Substitutions in a minibinder against a Gemmatimonas beta-propeller protein

A phenylalanine on one of the propeller strands marked the site studied on the YNCE-like beta-propeller domain-containing protein from Gemmatimonas. It belonged to a largely nonpolar patch bordered by arginines and lysines. All structures and outcomes below came from computational prediction, not measurement, and real binding may differ.

Target sequence: MIPAFRISAGAIASALTIGAIALPAQQAAHAGHGAASVAAQAPAGPGVYELASDGKGSLFVAFAGSRDKPGGGLITYDAATLKEKKRVELGSSAPYGMGINSKTGILYTTNTRAGNITAIEAASGKIVATITDPTEANAHLFRVLVDEASNTVYASVTGGRIWVIDGKTNTLTRVLENIGATTIGLALDPASNQLYAANMGHNQVAVIDLKSGRVTRRISTDGKRSSMLALDAATSRLFVSNQESGDVSVIDLKENKVIKTIPTGGGALGMSYVPQHGRVYVANRQAGTVSIIDAKTLDKVADVPVAGYPNTVFVDAKGDVFVTSKLKTAKDAQPAGDLVVRMSAPTLVP

Starting binder, 93 residues: SEEERRAAFENLRAMREALNKIDKDNDAEIAFMFRLYSLEGIVRALGDEEARRLTNRAFALLKKYQKTFSKKDAEALKRAMRRLIRRVRRRLQ

The two are predicted to dock like this:
């Protein structure tokens, strides 16, 4: 049957039907599980990557631009309808990662070409800060993780560093060093003061004690191109997406070892976990699906087709699932360019 | 370690594959950027000054390509990257 913390996938948790194209109806899955299906979709900017929700009805999508349409930005949608409400142009900054502190209303984008972070007031679209490390000439920032309770922002630098930003002042306060190679995915357990980082270059997770700022453990994922993380803090389990092996590793953080490898589909990448629903959602870029994993049983309970090449998934507190997807143009009625997709949440029926 | 060395060789292989398509495929540019930033970490660990200079040159050419998206700038980046990859492979062996 497919086929689920306070800051789990914090930057992603760290949260349109467009009338031009109707989607086919989805068949329901059976055997004690509700079926997930595509409920709506809308055009997104070229080079779409991360998304976030304010939990108040707005969905934010970052787009980095493309070779044919350079210029990146941020689109604000009505989360229920996927109608565009606002657009902010960010030029050649090429925003990839994004997160929001929903309590302050500040969005943070990691700007890969610029090597900095932009802090944006979500309601107005006003840029309120540009955050840089003047000592790091070639920062490649990717993943953003916001701890709303402490108002702290974490950003991965793929060269093996993590920026720590005070969200009150929007200034860089620490740089955590020697994290690993190709450091991208982040997860935080604020109760244990532990930060987890995926080192895609080593197929490992670094466990970081935030008080000391040092890596205290390194755990092999047994997967290939381990990229993004989702934490179930209540059970001390960390889910790791493995792009090349097309699966998700489940790490028991008490035993420091992989306890299960769950096949999901080629290009397993973006993940989201909402503890209230007990499910992990995985975007499988090459497979063109979103997998749903029951976080308690560790069984895959669904694979949901999504048009194009899905790369990021976010699940809100209601269980609505949002996906960014790169899409090739069909000759006929399909919209050209990339998409944002809303899926209905499946239910577990006892 | 042997696992780190193997991962570095895989990074070089994947980087060359993405580089060959950089001017044809937007996903290839992104994959290449990822690999180049990973390679910077490898070069730092090696402590090889020539590899460091070649890496800085590659970043400069990448930034130029990202402003123009021209075939001329893509070819210049490819040439610089072939030199860097060759140097790093020798140091890893």

The starting binder met the target mainly through helix 2. Its F34 lay against that phenylalanine, target F142, and against target H140, T158, I184 and M200. Binder I30, M33 and Y37 covered neighboring surface, while D27 and E29 formed salt bridges with basic target residues. Helix 3 and the following loop added contacts through binder F59, Q66 and F69. Each variant was made from the running best and compared with it, and all substitutions were in the binder.

1. F34I/Q66I produced no clear predicted change, and the starting design remained the running best. On helix 2, I34 reached only target H140, giving up the ring's contacts with target F142, T158, I184 and M200. On helix 3, I66 rested against target R113 as the glutamine had. The contacts did not explain why so much nonpolar packing could be lost without a net cost.

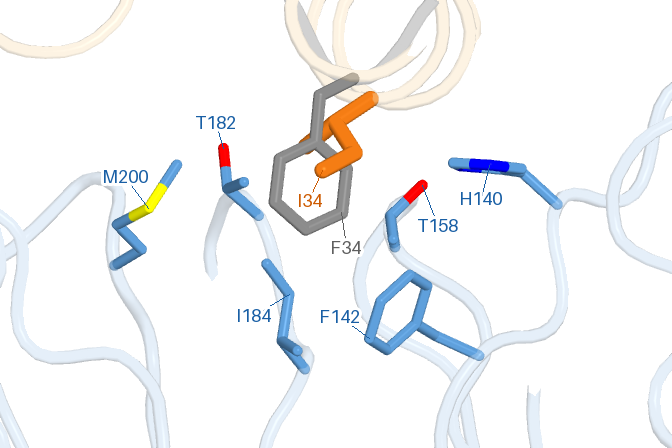
F34I is shown with target H140, F142, T158, I184 and M200, with the old side chain in gray, the new one in orange and target residues in blue. Throughout, dashed lines are the polar contacts of just the one model drawn; only those that persist from model to model count as bonds in the text.

2. N26T/M33Q was neither favored nor disfavored by the calculation and was not kept. On helix 2, N26 had touched target S66 and hydrogen-bonded to the backbone of target R67, whereas the shorter threonine only grazed R67. Position 33 moved its contact from target T112 to H140, and binder Y37 gained a hydrogen bond to the backbone of target N138. The new bond may have offset the lost one.

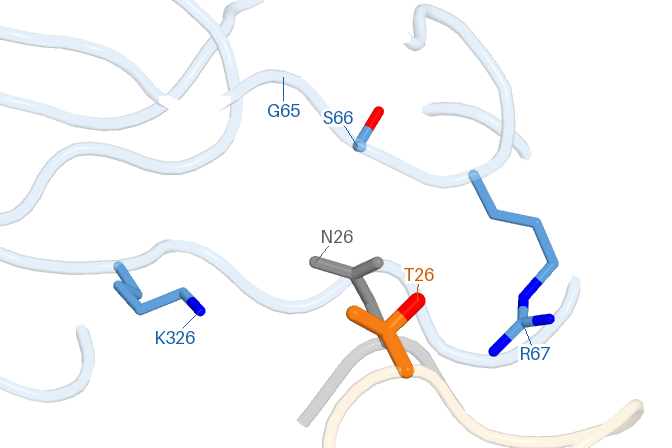
N26T is shown with target G65, S66, R67 and K326.

3. N26F/E40P gave a predicted loss and was discarded. The variant could not be placed reliably on the target, so its contacts were unknown. Phenylalanine cannot make the side-chain hydrogen bond that N26 offered to target R67. Binder E40 had only brushed target N138, but proline lacks a backbone amide hydrogen and may have distorted helix 2. Either substitution could have been responsible.

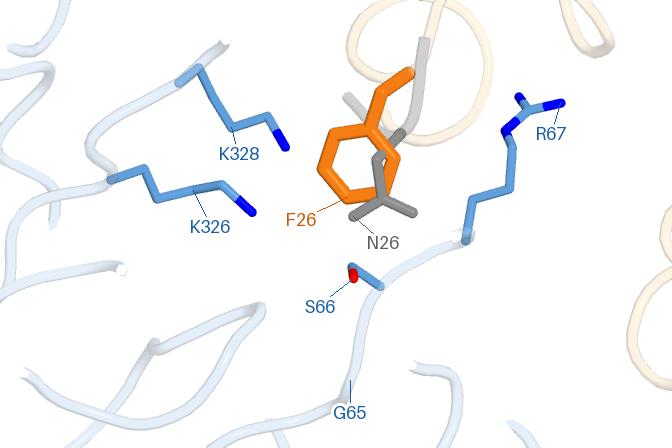
N26F is shown beside target G65, S66, R67, K326 and K328.

4. E40D/F69Y was strongly disfavored by the calculation, leaving the running best unchanged. Again, no dependable binding position emerged. Aspartate suits a helix less well than glutamate, and tyrosine added a hydroxyl to the loop residue that had rested on target R67. Both were modest chemical changes, and the size of the loss went unexplained.

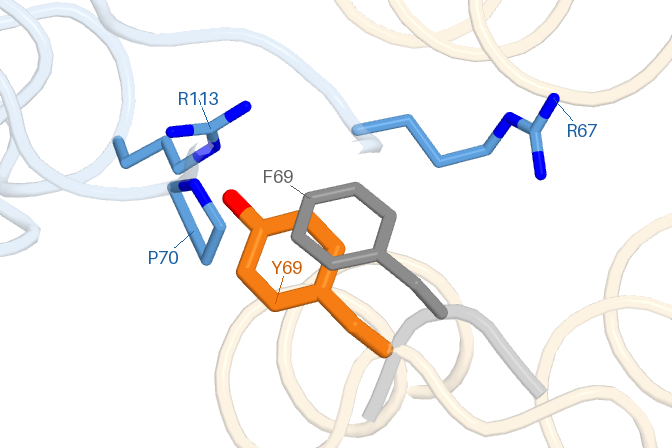
F69Y is laid onto the earlier design's pose, with target R67, P70 and R113.

5. I30A/F69L left the prediction about level and was not adopted. Alanine on helix 2 lost the isoleucine's contact with target Y96, while L69 stayed against target R67. Binder E29 switched its salt bridge from target R113 to R67, and binder D27 lost its bridge to target K326. The substitutions may each have mattered little here, or their effects may have cancelled.

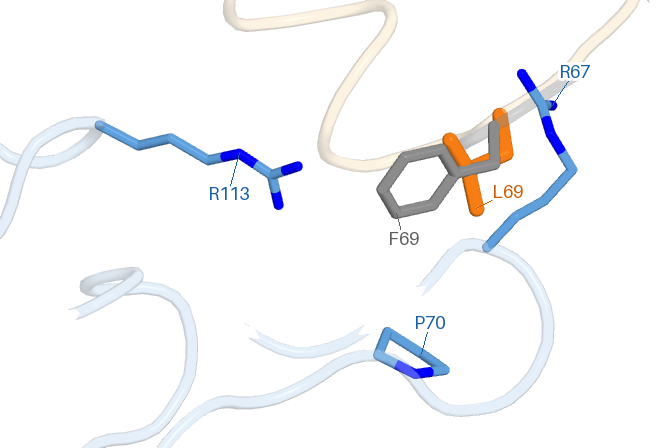
F69L is shown with target R67, P70 and R113.

6. K24E/Q66E brought neither a predicted gain nor a loss, so the starting design stood. Loop position 24 only skimmed target R67 with either charge. E66 kept the glutamine's contact with target R113 and added a salt bridge to it. However, the binder shifted, and its D27, E29 and I30 lost their respective interactions with target K326, R113 and Y96. The new charge pair appeared to replace existing interactions instead of adding to them.

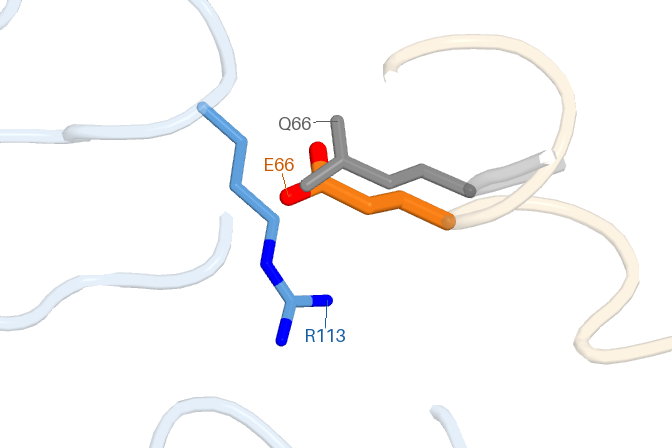
Q66E is shown next to target R113.

7. With A7N/Y37L, the prediction was essentially unchanged, and neither substitution was retained. On helix 1, A7 had been marginally in reach of target G201, and N7 found no lasting partner. On helix 2, L37 kept the tyrosine's contact with target H140 but not with N138. Binder F34 also lost contact with target M200. In possible compensation, binder N26 gained a hydrogen bond to the backbone of target G65, and binder R44 no longer lay near the like-charged target R161.

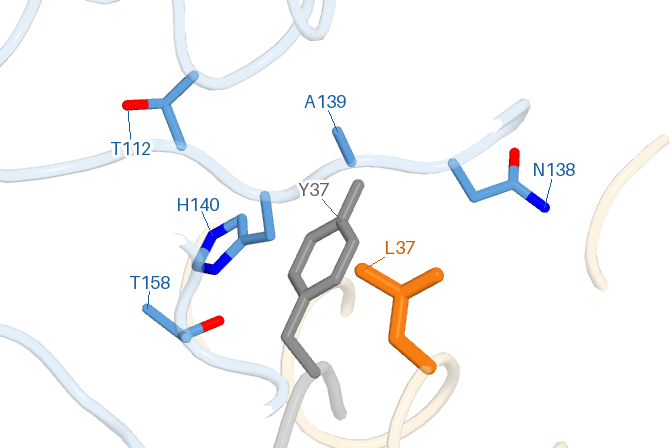
Y37L is shown with target T112, N138, H140 and T158.

8. K63R/F69L yielded a large predicted gain and became the running best. On helix 3, K63 had scarcely reached target A137 and N138, whereas R63 settled against N138. Loop residue 69 moved from target R67 to R113, and the binder shifted. Its N26 gained hydrogen bonds to target R113 and the G65 backbone, its D27 packed against target K326, and its R44 moved clear of target R161. Binder F34 and Y37 gave up contacts with target H140 and N138, respectively. The gain plausibly reflected this broader reseating. F69L had brought no gain alongside I30A, but neither substitution here was tested alone, so neither could be credited.

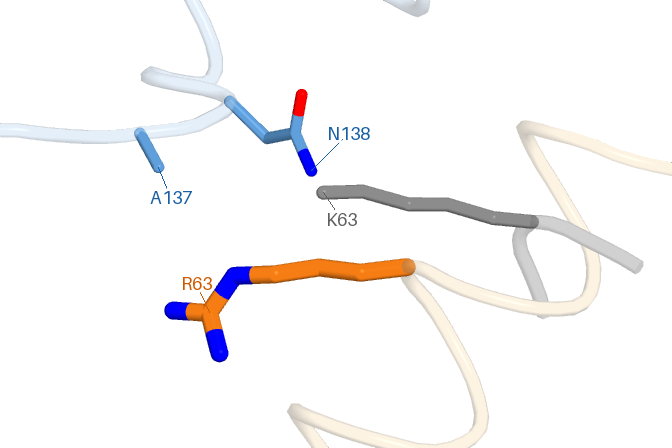
K63R is shown with target A137 and N138.

9. D25V/F34Q caused a large predicted loss and was dropped. Loop position 25 remained peripheral, with valine just reaching target R67 and K328. F34 had lain against target F142, T158, T182, I184 and M200, but glutamine kept only M200 and hydrogen-bonded to target R225. Binder Q66 lost a hydrogen bond to target H140, while binder I30 gained contact with target Y49. A flexible amide probably suited the nonpolar patch poorly. Lost packing alone was an incomplete explanation, since isoleucine had been tolerated in variant 1, and removing D25's negative charge near basic target residues may also have mattered.

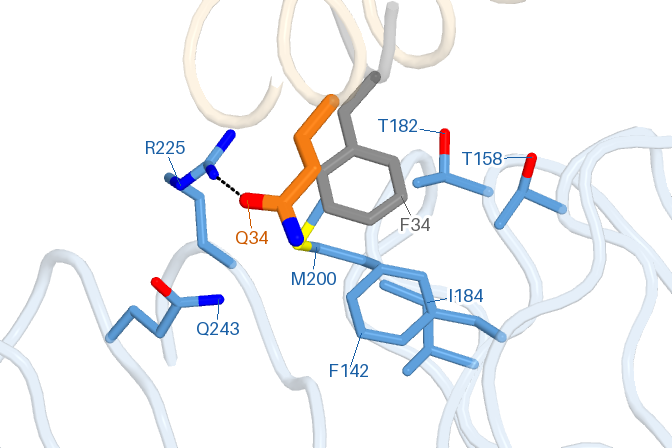
F34Q is shown among target F142, T158, T182, I184, M200 and R225.

10. S38D/R63S was favored by the calculation, and both substitutions were carried forward with L69 as the new running best. In the preceding design, S38 on helix 2 had made only glancing contact with target T182 and G201. Aspartate hydrogen-bonded to T182 and formed a salt bridge with target R225, placing a negative charge by an arginine that also lay near binder R35. S63 preserved the contact with target N138 and added a hydrogen bond to it. Either or both of these short polar side chains could have supplied the gain.

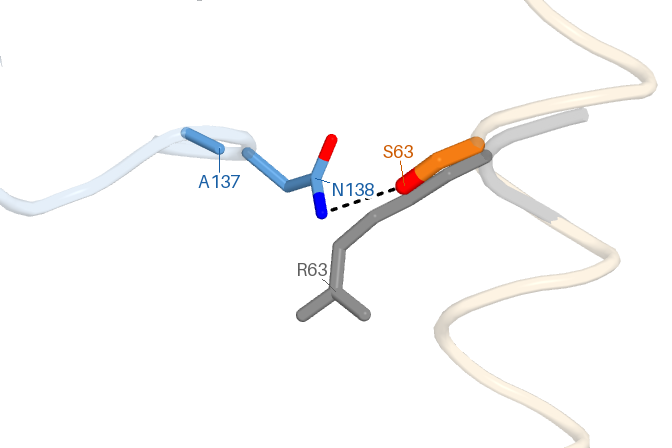
R63S is shown with target A137 and N138.

11. R13L/A18Y made no appreciable difference to the prediction and was set aside. Neither helix 1 position held a persistent target contact before or after substitution, so the added hydrophobic surface apparently had nothing on the target to cover.

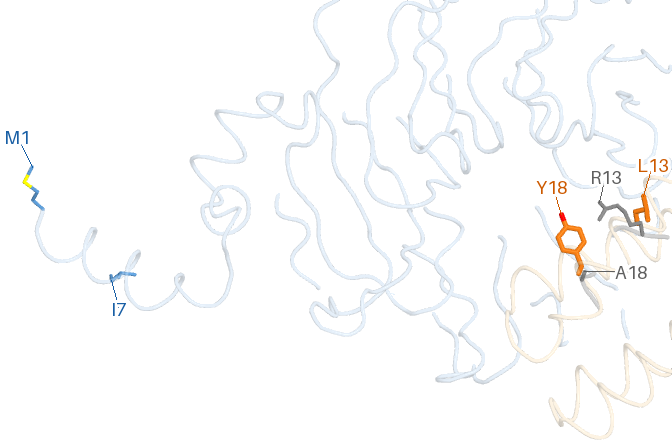
R13L and A18Y are shown with target M1 and I7.

12. For A31I/F34H, the calculation showed no clear preference, and the running best stayed in place. Position 31 on helix 2 had no stable target partner as either residue. H34 retained contact with target T182, I184 and M200 but lost F142 and T158. Its flat ring may have replaced phenylalanine more adequately than glutamine did, although the accompanying substitutions differed.

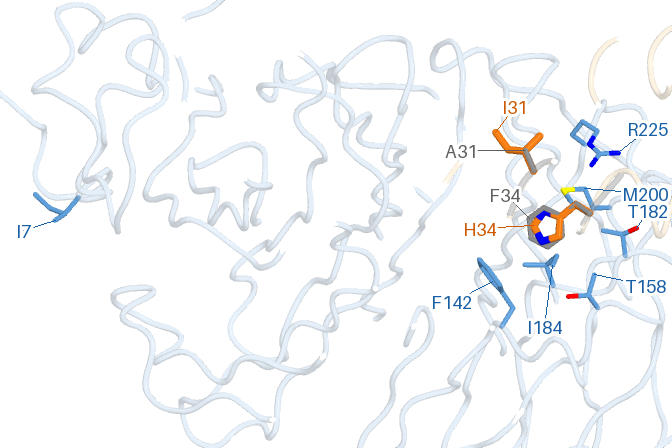
A31I and F34H are shown with target F142, T158, T182, I184 and M200.

13. I30A/S63R led to a large predicted loss and was not kept. I30 had packed against the rings of target Y96 and F142, whereas alanine only grazed target Y49 and Y96. R63 maintained both the contact and the hydrogen bond with target N138, which suggested, without isolating it, that position 30 was the likelier cause. I30A had been tolerated in variant 5, but the isoleucine removed there had packed only against Y96, and F69L may have masked a cost.

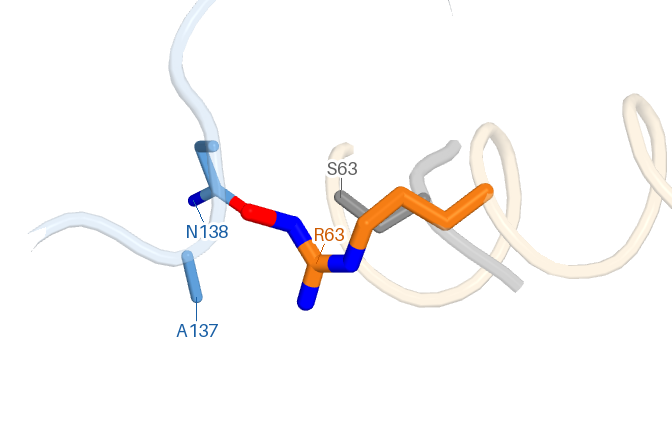
S63R is shown beside target A137 and N138.

14. R35Y/Q66E was disfavored by the calculation and was not adopted. On helix 2, Y35 replaced a like-charge approach to target R225 with packing against it. E66 kept the glutamine's interactions with target R113 and H140 and added packing against H140. The binder shifted, however, bringing its D27 to target Y49 and its E29 to target Y96. Hydrogen bonds from binder I22 and N26 to target R67 were lost, as was that from N26 to the target G65 backbone. Loosening the hold on this target loop may have outweighed the new contacts.

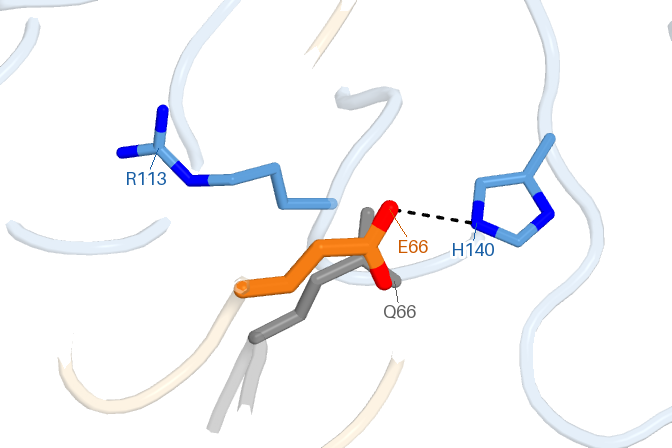
Q66E is shown with target R113 and H140.

15. M33Y/R35E resulted in a large predicted loss, and the running best was retained. On helix 2, Y33 contacted target T112 and H140 as methionine had. E35 removed the like charge near target R225 but formed no salt bridge with it. The binder moved, and although its F59 gained contact with target N138, its I30 left target F142, its D38 lost the bridge to R225 and its S63 lost the hydrogen bond to N138. The bulkier tyrosine or a new negative charge near D38 might have driven the shift.

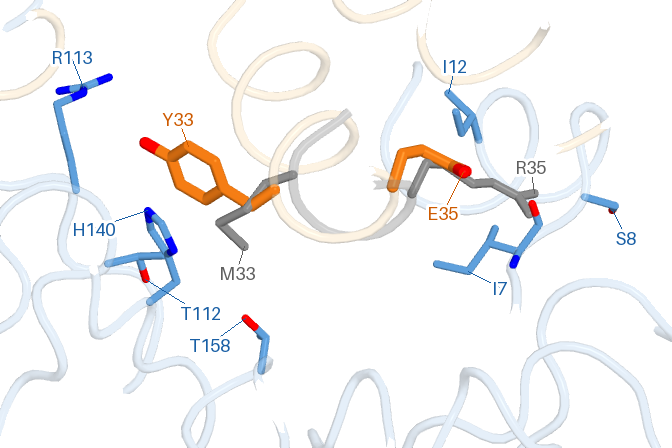
M33Y and R35E are shown with target T112, R113, H140 and T158.

The best design overall was variant 10, which differed from the start by S38D/K63S/F69L. It represented a large predicted gain over the starting design, and its interface was modelled with confidence.

Final sequence: SEEERRAAFENLRAMREALNKIDKDNDAEIAFMFRLYDLEGIVRALGDEEARRLTNRAFALLSKYQKTLSKKDAEALKRAMRRLIRRVRRRLQ

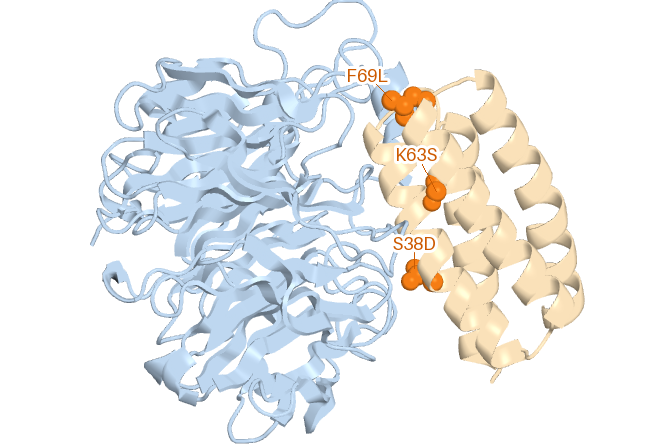
The whole final complex is shown with the target in pale blue, the binder in pale orange and the side chains of S38D/K63S/F69L as orange spheres.

The predictions favored a binder whose helix 2 covered the target's central patch with sizeable, mostly nonpolar side chains. Binder I30 lay on target Y96 and F142, M33 on target T112 and H140, F34 on the surface around target F142, I184 and M200, and Y37 on target H140, T158 and G159. Isoleucine or histidine at position 34, glutamine at 33 and leucine at 37 were tolerated in the pairs tested, without a gain.

Around this core, the favored design answered the basic rim with acidic residues: binder D25 with target K328, D27 with target K326, E29 with target R67 and R113, and D38 with target R225. Neutral polar side chains supplied hydrogen bonds, from binder N26 to the target G65–R67 loop, S63 to target N138 and Q66 to target H140, while binder L69 rested on target R113.

Because substitutions came in pairs, the evidence on what to avoid was indirect. The calculation disfavored variants carrying phenylalanine at binder position 26, glutamine at 34, proline or aspartate at 40, tyrosine at 33 or 69, or alanine at 30 once that position reached target F142. Both variants that replaced binder R35 also shifted the binder and gave predicted losses, despite relieving an apparent repulsion. Overall, the predictions favored new contacts that left the central packing and the hydrogen bonds to the target loops largely intact.